The target is cytochrome b-c1 complex subunit 6: MAGEEPVDVMPQIREECKPKCADSFQKYEACVQRVAAKGVGACDGQYFDFLHCIDKCSVPKIFKHLK

The starting antibody Fv, with its heavy (HC) and light (LC) chains each numbered sequentially, is: VH: EVQLEESGGGLVTPGGSLRLSCAASGYTFSTYNMSWVRQTPEKRLEWVAFIDYLGIFKSYPDTVKGRFTISRDDAKNTLYLQMSSLQSEDTAMYYCTRNLLGFFDYWGRGTTLTVSS VL: QAVVTQESALTTSPGETVTLTCRSSTGAVTDDNWANWVQEKPDHLFTGLIGATSERMAGVPVRFSGSLIGGKAALTITGAQTEDEAIYFCALQIGRLWVFGGGTKLTVL

Here is the predicted structure of the unmutated complex.
Amino acid sequence: MAGEEPVDVMPQIREECKPKCADSFQKYEACVQRVAAKGVGACDGQYFDFLHCIDKCSVPKIFKHLK
Amino acid sequence: EVQLEESGGGLVTPGGSLRLSCAASGYTFSTYNMSWVRQTPEKRLEWVAFIDYLGIFKSYPDTVKGRFTISRDDAKNTLYLQMSSLQSEDTAMYYCTRNLLGFFDYWGRGTTLTVSS
Amino acid sequence: QAVVTQESALTTSPGETVTLTCRSSTGAVTDDNWANWVQEKPDHLFTGLIGATSERMAGVPVRFSGSLIGGKAALTITGAQTEDEAIYFCALQIGRLWVFGGGTKLTVL
């Protein structure tokens, strides 16, 4: 069966990948807490690392669905 | 069927501003990262902006940083590129693209920006 | 700024195998660069072929394959067809930026 189903599977795939990216997510959350406590700073780098980890985990899962 | 349709291009004088729009359909827009890519008159492709699916992370090459701003409105399934301080080097065909997992998989037909006195 | 370099032009014949390459000025290309291959046909028709180094999009013919060879990303067309005559661009993610190569014009005679 070629192509995607009508239902978008990306949210489910990303949820499945979160446990594999716990380290980068914890670093992002720690940054968010630090910024909230100090009132200054940004967490763009930590967020990018988490996003990148999720995307890397998602590749084999999404291409299963596209075949 | 995934479709991306750019609009808002035109003729602008140096120093001017313009906003491009990209209407997306045929997929769940809010779950995909998006990019703007331009093709210069010399036929070179240049990536000019990226936005993640949550709209939290945005990135730009140094050539446009500070002058271009990417944004998205997931309720309207629309991607935007706000351009300011335009120069002749910004003359190009501008494409919106879906950027999923290292793919520029779907491309629009492009909208032309010409920056000329 | 990182530079991504491709052959400017290649010529092949129907049925032949041809490999296009994509190198980075910052070092060897790895899976972390998320190599992308995009085909441009007239009139400004851009189609994604390969992403994440080797993952083929749905509907892309199996004769197109992506790999890493000798520190470069590579697009191999096994059994080239006349309709494969096009311009092929690669893109690499380097840091938080995407960088396109200059494109390879493939002629199929």

All structures and changes in binding described here are computed predictions, not measurements.

## LC Ala58 to Leu and Gly95 to Glu

Here LC Ala58 to Leu in CDR-L2, with LC Gly95 to Glu in CDR-L3, keeps predicted binding steady. The original residues only graze target Leu66 and Phe48, respectively, and neither replacement finds a lasting partner. LC Arg96 gains a salt bridge to target Asp49, while HC contacts with target Tyr47 and Leu51 thin out. The starting sequence remains the working design.

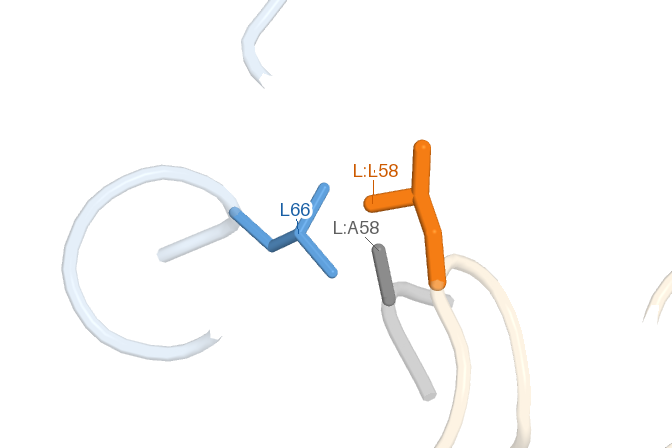
LC Ala58 to Leu near target Leu66, with the old side chain in gray, the new one in orange and target residues in blue. These views use one predicted model apiece and draw its polar contacts as dashes; the description keeps to bonds found in a majority of the models.

## HC Thr31 to Ser and LC Arg96 to Pro

For the mutant combining HC Thr31 to Ser (CDR-H1) and LC Arg96 to Pro (CDR-L3), the computed result is parity with the working design. Serine preserves the contact with target Pro11 and the backbone hydrogen bond to Arg14, and adds Met10. Proline largely withdraws from target Phe48, a loss that new CDR-H1 hydrogen bonds to target Asp8 may offset. Neither mutation is kept.

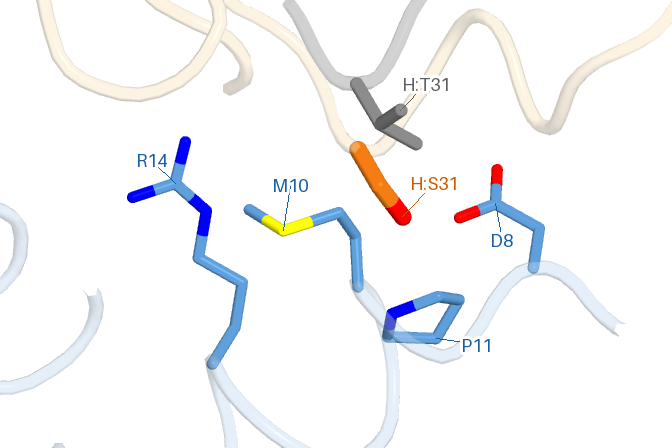
HC Thr31 to Ser, with target Asp8, Met10, Pro11 and Arg14.

## HC Arg98 to Tyr

Against the working design, HC Arg98 to Tyr is predicted to leave binding essentially unchanged. Neither side chain holds a steady target contact from this position at the base of CDR-H3. CDR-H1 picks up contacts with target Glu5 and Val7, to no evident benefit, and arginine stays.

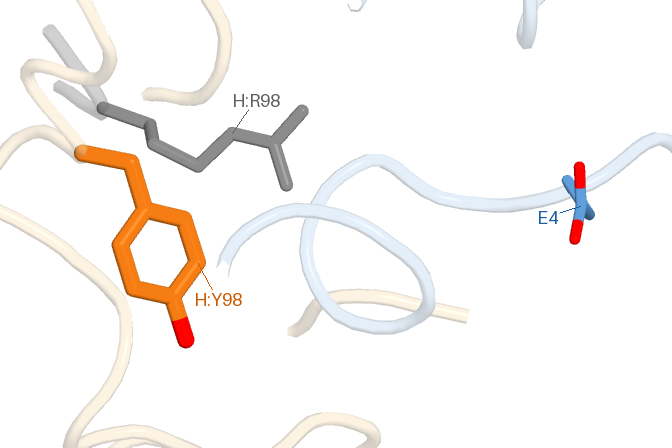
HC Arg98 to Tyr, with target Glu4.

## HC Leu100 to Phe and Gly102 to Gln

Introduced together into CDR-H3, HC Leu100 to Phe and Gly102 to Gln produce a predicted gain in binding. The leucine only brushes target Met10, whereas phenylalanine spreads across a nonpolar patch of Pro6, Met10, Ile62, Phe63 and Leu66. Glutamine supplies an amide where glycine has no side chain, lying against target Asp55 and hydrogen bonding to it.

The LC also gains a hydrogen bond from Gln93 to target His52 and a salt bridge from Arg96 to target Asp49. Both added burial and added polar pairing could help, and this mutant cannot separate them. It becomes the working design.

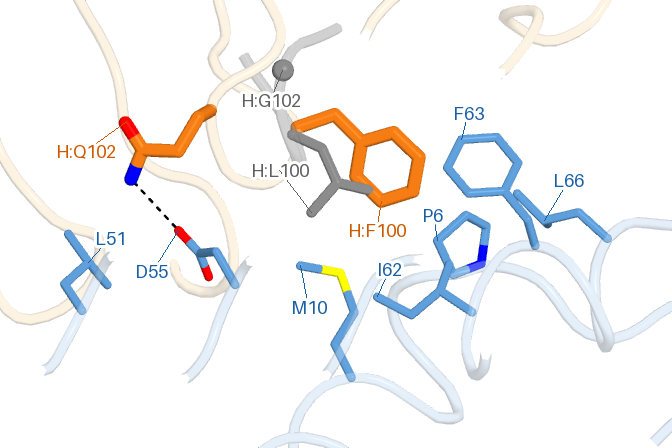
HC Leu100 to Phe and Gly102 to Gln, with target Pro6, Met10, Leu51, Asp55, Ile62, Phe63 and Leu66.

## HC Asn33 to Trp

Following HC Asn33 to Trp in CDR-H1, the target is expected to be bound about as well as before. Asparagine only just reaches target Asp55, while the indole rests against Phe48 and Leu51. Extra nonpolar contact alone seems insufficient here, and the mutation is set aside.

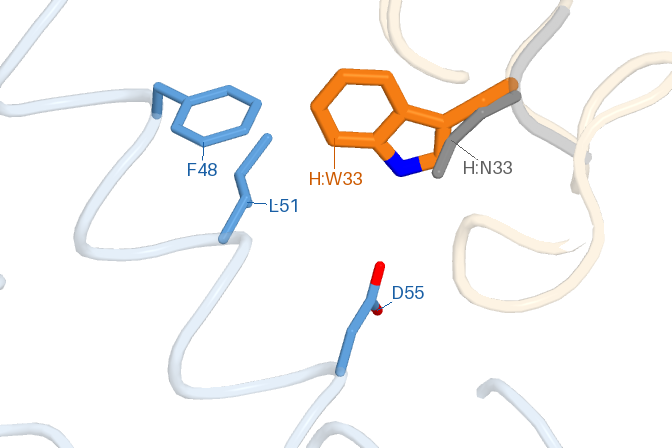
HC Asn33 to Trp, with target Phe48, Leu51 and Asp55.

## HC Thr28 to Trp and Leu101 to Lys

With HC Thr28 to Trp (CDR-H1) and HC Leu101 to Lys (CDR-H3), predicted affinity sinks far below that of the working design. Tryptophan gives up the threonine's contact with target Val7. Leu101 fits against target Asp55, Ser58, Val59 and Ile62; lysine forms a salt bridge to Asp55, but loses Ser58 and Ile62 and brings its positive charge close to Arg14. The backbone hydrogen bond from HC Thr31 to target Arg14 also disappears.

A salt bridge may be poor compensation for lost nonpolar packing and nearby repulsion, although the tryptophan could share the blame. Both mutations are discarded.

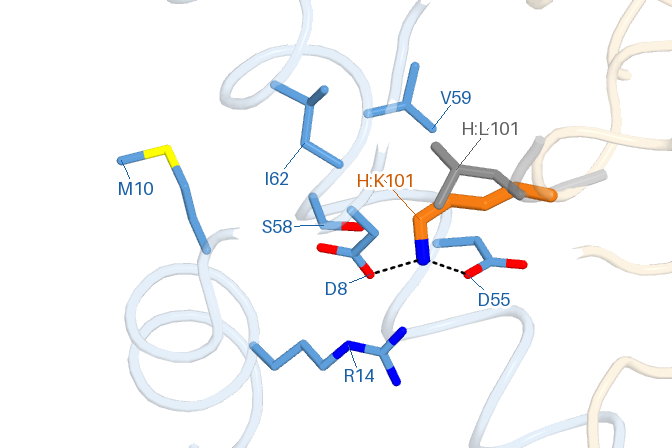
HC Leu101 to Lys, with target Asp8, Met10, Arg14, Asp55, Ser58, Val59 and Ile62.

## LC Trp34 to Phe

Here LC Trp34 to Phe in CDR-L1 lowers predicted binding. The indole covers target Asp55, Lys56 and Val59 along a helix. The smaller ring retains Asp55 and Lys56 and meets His52, but no longer reaches Val59, which also loses contact with LC Glu55. Uncovering this valine is a plausible cost, and tryptophan is retained.

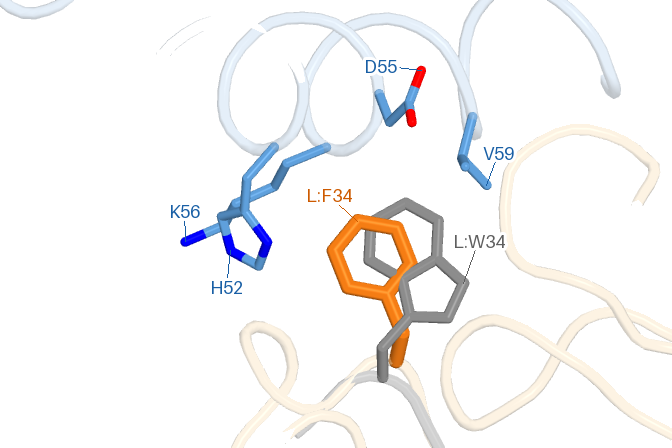
LC Trp34 to Phe, with target His52, Asp55, Lys56 and Val59.

## HC Tyr53 to Asp and LC Glu55 to Val

For the mutant carrying HC Tyr53 to Asp (CDR-H2) and LC Glu55 to Val (CDR-L2), the modelled result is a loss relative to the working design. Tyrosine lies against target Arg14, which the short aspartate scarcely reaches despite its complementary charge. Valine keeps the glutamate's contact with target Phe63 but loses Val59 and a salt bridge to Lys67. The HC Thr31 backbone bond to target Arg14 goes too. Either shortened side chain could be responsible, and neither is adopted.

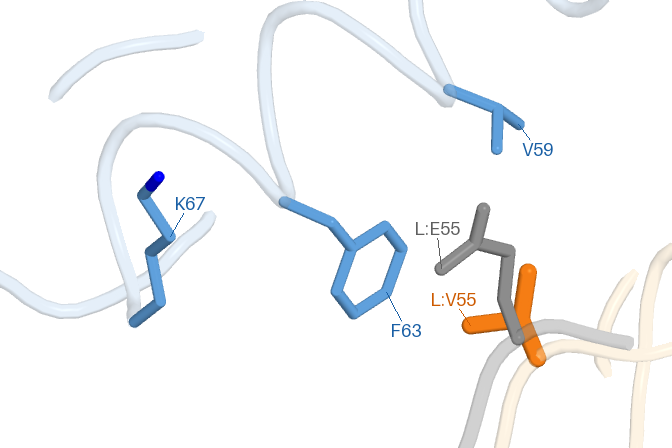
LC Glu55 to Val, with target Val59, Phe63 and Lys67.

## LC Glu55 to Phe

Against the working design, LC Glu55 to Phe is predicted to give an equivalent binder. Like valine, phenylalanine forfeits the salt bridge to target Lys67, but it stays in contact with both Val59 and Phe63. The charge therefore appears dispensable when the side chain can still cover this nonpolar surface. Glutamate remains.

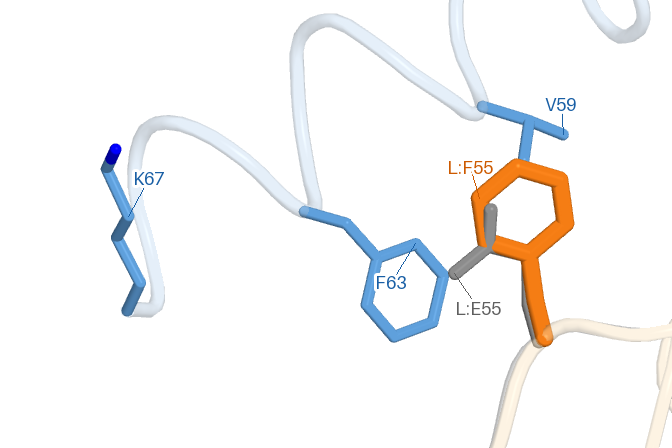
LC Glu55 to Phe, with target Val59, Phe63 and Lys67.

## LC Trp34 to Arg

Introduced into the working design, LC Trp34 to Arg produces a computed loss in binding. Arginine hydrogen bonds to target His52 but abandons the indole's packing against Asp55, Lys56 and Val59. LC Ala52 and Glu55 also lose hold of target Val59. Both replacements for Trp34 thus leave that valine less covered, suggesting that the broad ring supports this whole part of the interface. Tryptophan stays.

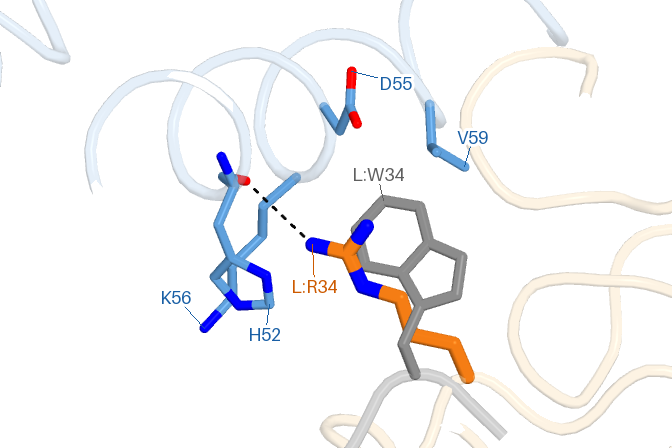
LC Trp34 to Arg, with target His52, Asp55, Lys56 and Val59.

## HC Tyr53 to Trp

Following HC Tyr53 to Trp, modelled binding is about as strong as in the working design. Either ring rests against target Arg14, in keeping with the general attraction between aromatic faces and arginine. The larger one finds no additional partner and is not carried forward.

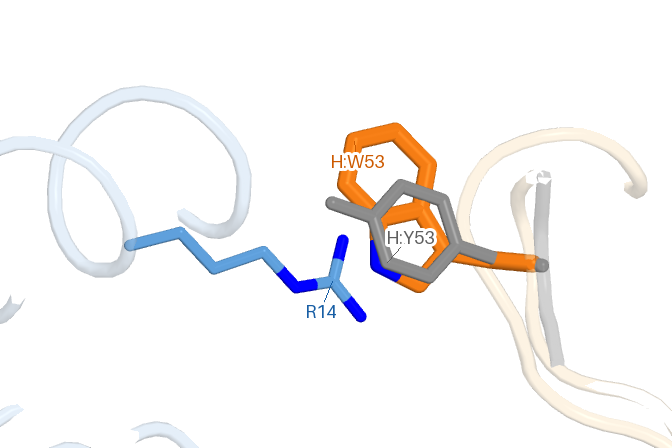
HC Tyr53 to Trp, with target Arg14.

## HC Asn33 to His

With HC Asn33 to His, predicted affinity rises above that of the working design. Where asparagine makes only glancing contact with target Asp55, histidine hydrogen bonds to it and also leans on Leu51. LC Trp34 gains a hydrogen bond to target His52, though that bond also appears in mutants that bring no benefit.

Tryptophan at HC position 33 reaches Leu51 too, but without bonding to Asp55. The likely advantage of histidine is therefore a compact ring that combines packing with a well-placed donor. His33 joins the working design.

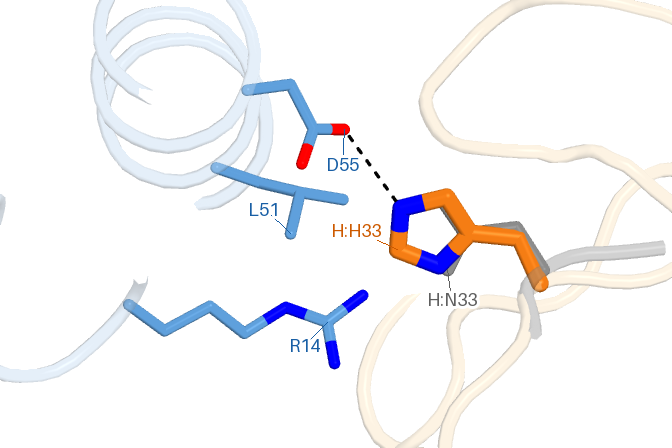
HC Asn33 to His, with target Arg14, Leu51 and Asp55.

## HC Leu54 to Ile

Here HC Leu54 to Ile in CDR-H2 holds predicted binding steady. Both isomers sit at the fringe of target Tyr47, where moving a methyl branch probably has little to act on. Leucine is kept.

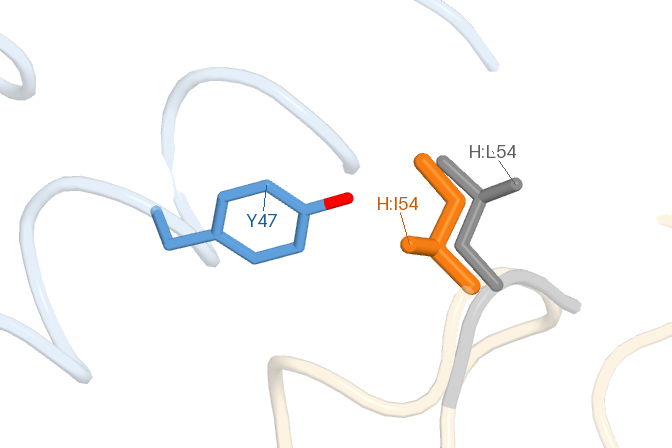
HC Leu54 to Ile, with target Tyr47.

## HC Thr31 to Leu and Ile56 to Lys

For the pairing of HC Thr31 to Leu (CDR-H1) and HC Ile56 to Lys (CDR-H2), the computed result is parity with the working design. Leucine adds target Val7 while preserving the Pro11 contact and the backbone bond to Arg14. Lysine lies against target Tyr47 as isoleucine does, presumably through its methylene groups. With the existing contacts largely reproduced, neither mutation is taken up.

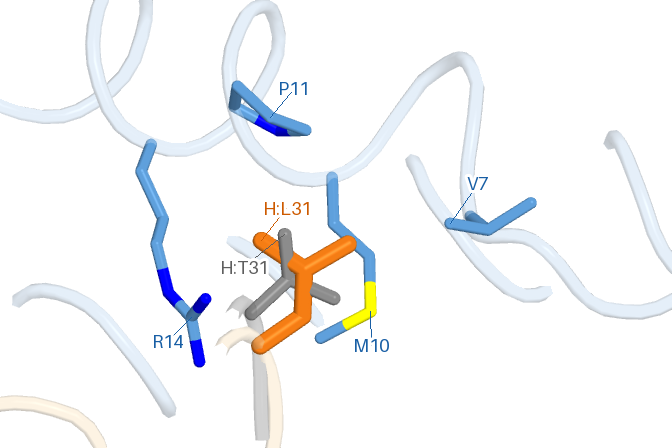
HC Thr31 to Leu, with target Val7, Met10, Pro11 and Arg14.

## HC Phe100 to Leu and LC Arg96 to Lys

Against the working design, HC Phe100 to Leu with LC Arg96 to Lys is predicted to give a better binder. The restored CDR-H3 leucine holds target Met10 and Ile62 but releases Phe63 and Leu66. In CDR-L3, lysine stays against target Phe48, leaves Gly45, and forms a salt bridge to Asp44 in place of the arginine's bridge to Asp49. HC Thr28 also engages target Asp8, and HC Leu101 reaches Met10.

The new charge pairing or a better seating of the HC loops may account for the gain, but neither mutation is tested alone. The broader reach of phenylalanine is evidently not required in this setting. Both mutations enter the working design.

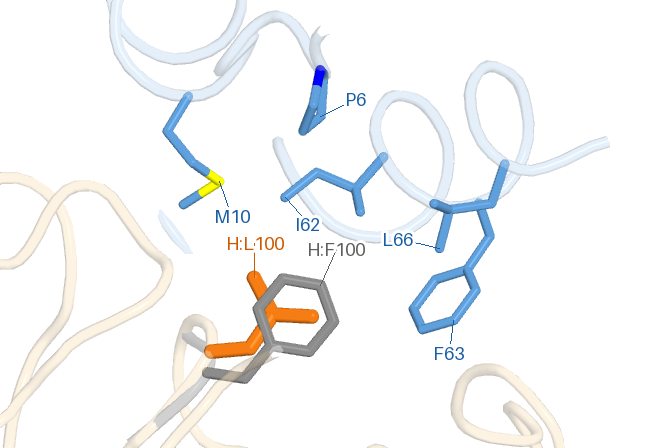
HC Phe100 to Leu, with target Pro6, Met10, Ile62, Phe63 and Leu66.

## HC Thr31 to Asp

Introduced into the working design, HC Thr31 to Asp produces no net change in predicted binding. Aspartate loses the threonine's hydrogen bond and packing with target Asp8, but keeps Met10, Pro11 and the backbone bond to Arg14. That bond survives with serine, leucine and aspartate alike, which may explain the tolerance of this position. Threonine remains.

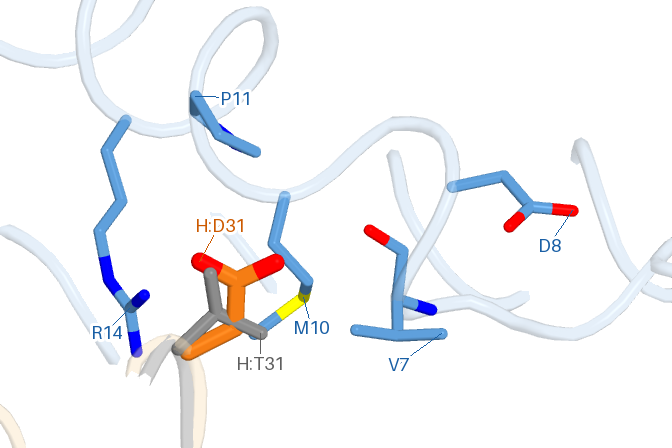
HC Thr31 to Asp, with target Val7, Asp8, Met10, Pro11 and Arg14.

## The resulting design

The best design overall carries HC Asn33 to His, HC Gly102 to Gln and LC Arg96 to Lys, with HC position 100 back at leucine. It is predicted to bind far better than the starting antibody, through a confidently modelled interface.

Its sequence is: VH: EVQLEESGGGLVTPGGSLRLSCAASGYTFSTYHMSWVRQTPEKRLEWVAFIDYLGIFKSYPDTVKGRFTISRDDAKNTLYLQMSSLQSEDTAMYYCTRNLLQFFDYWGRGTTLTVSS VL: QAVVTQESALTTSPGETVTLTCRSSTGAVTDDNWANWVQEKPDHLFTGLIGATSERMAGVPVRFSGSLIGGKAALTITGAQTEDEAIYFCALQIGKLWVFGGGTKLTVL

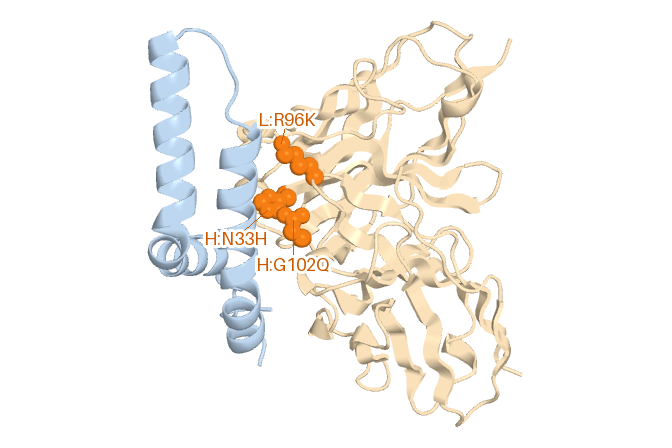
The whole final complex, with the target in pale blue, the binder in pale orange and the side chains that differ from the start as orange spheres.

## What the target asks of a binder

The predictions favor nonpolar cover over target Met10, Val59, Ile62 and Phe63. Leucines at HC 100 and 101, HC Phe103 and LC Trp34 provide it, along with a side chain at LC 55 long enough to span Val59 and Phe63. Beside this patch, they favor hydrogen-bond donors for target Asp55, most clearly histidine at HC 33, accompanied by glutamine at HC 102.

Around this core, the favored arrangement sets an aromatic ring at HC 53 and the backbone of HC 31 against target Arg14, and HC Asp52, Ile56 and Phe57 against target Tyr47. LC Asp32 pairs with target Lys56, and LC Lys96 with target Asp44.

The models argue against replacing LC Trp34 with a smaller ring or a charged side chain. Less certainly, since the evidence comes from paired mutations, they discourage a positive charge at HC 101, bulk at HC 28 and short side chains at HC 53 or LC 55. Changes at marginal positions such as HC 54, HC 98, LC 58 and LC 95 show no predicted benefit.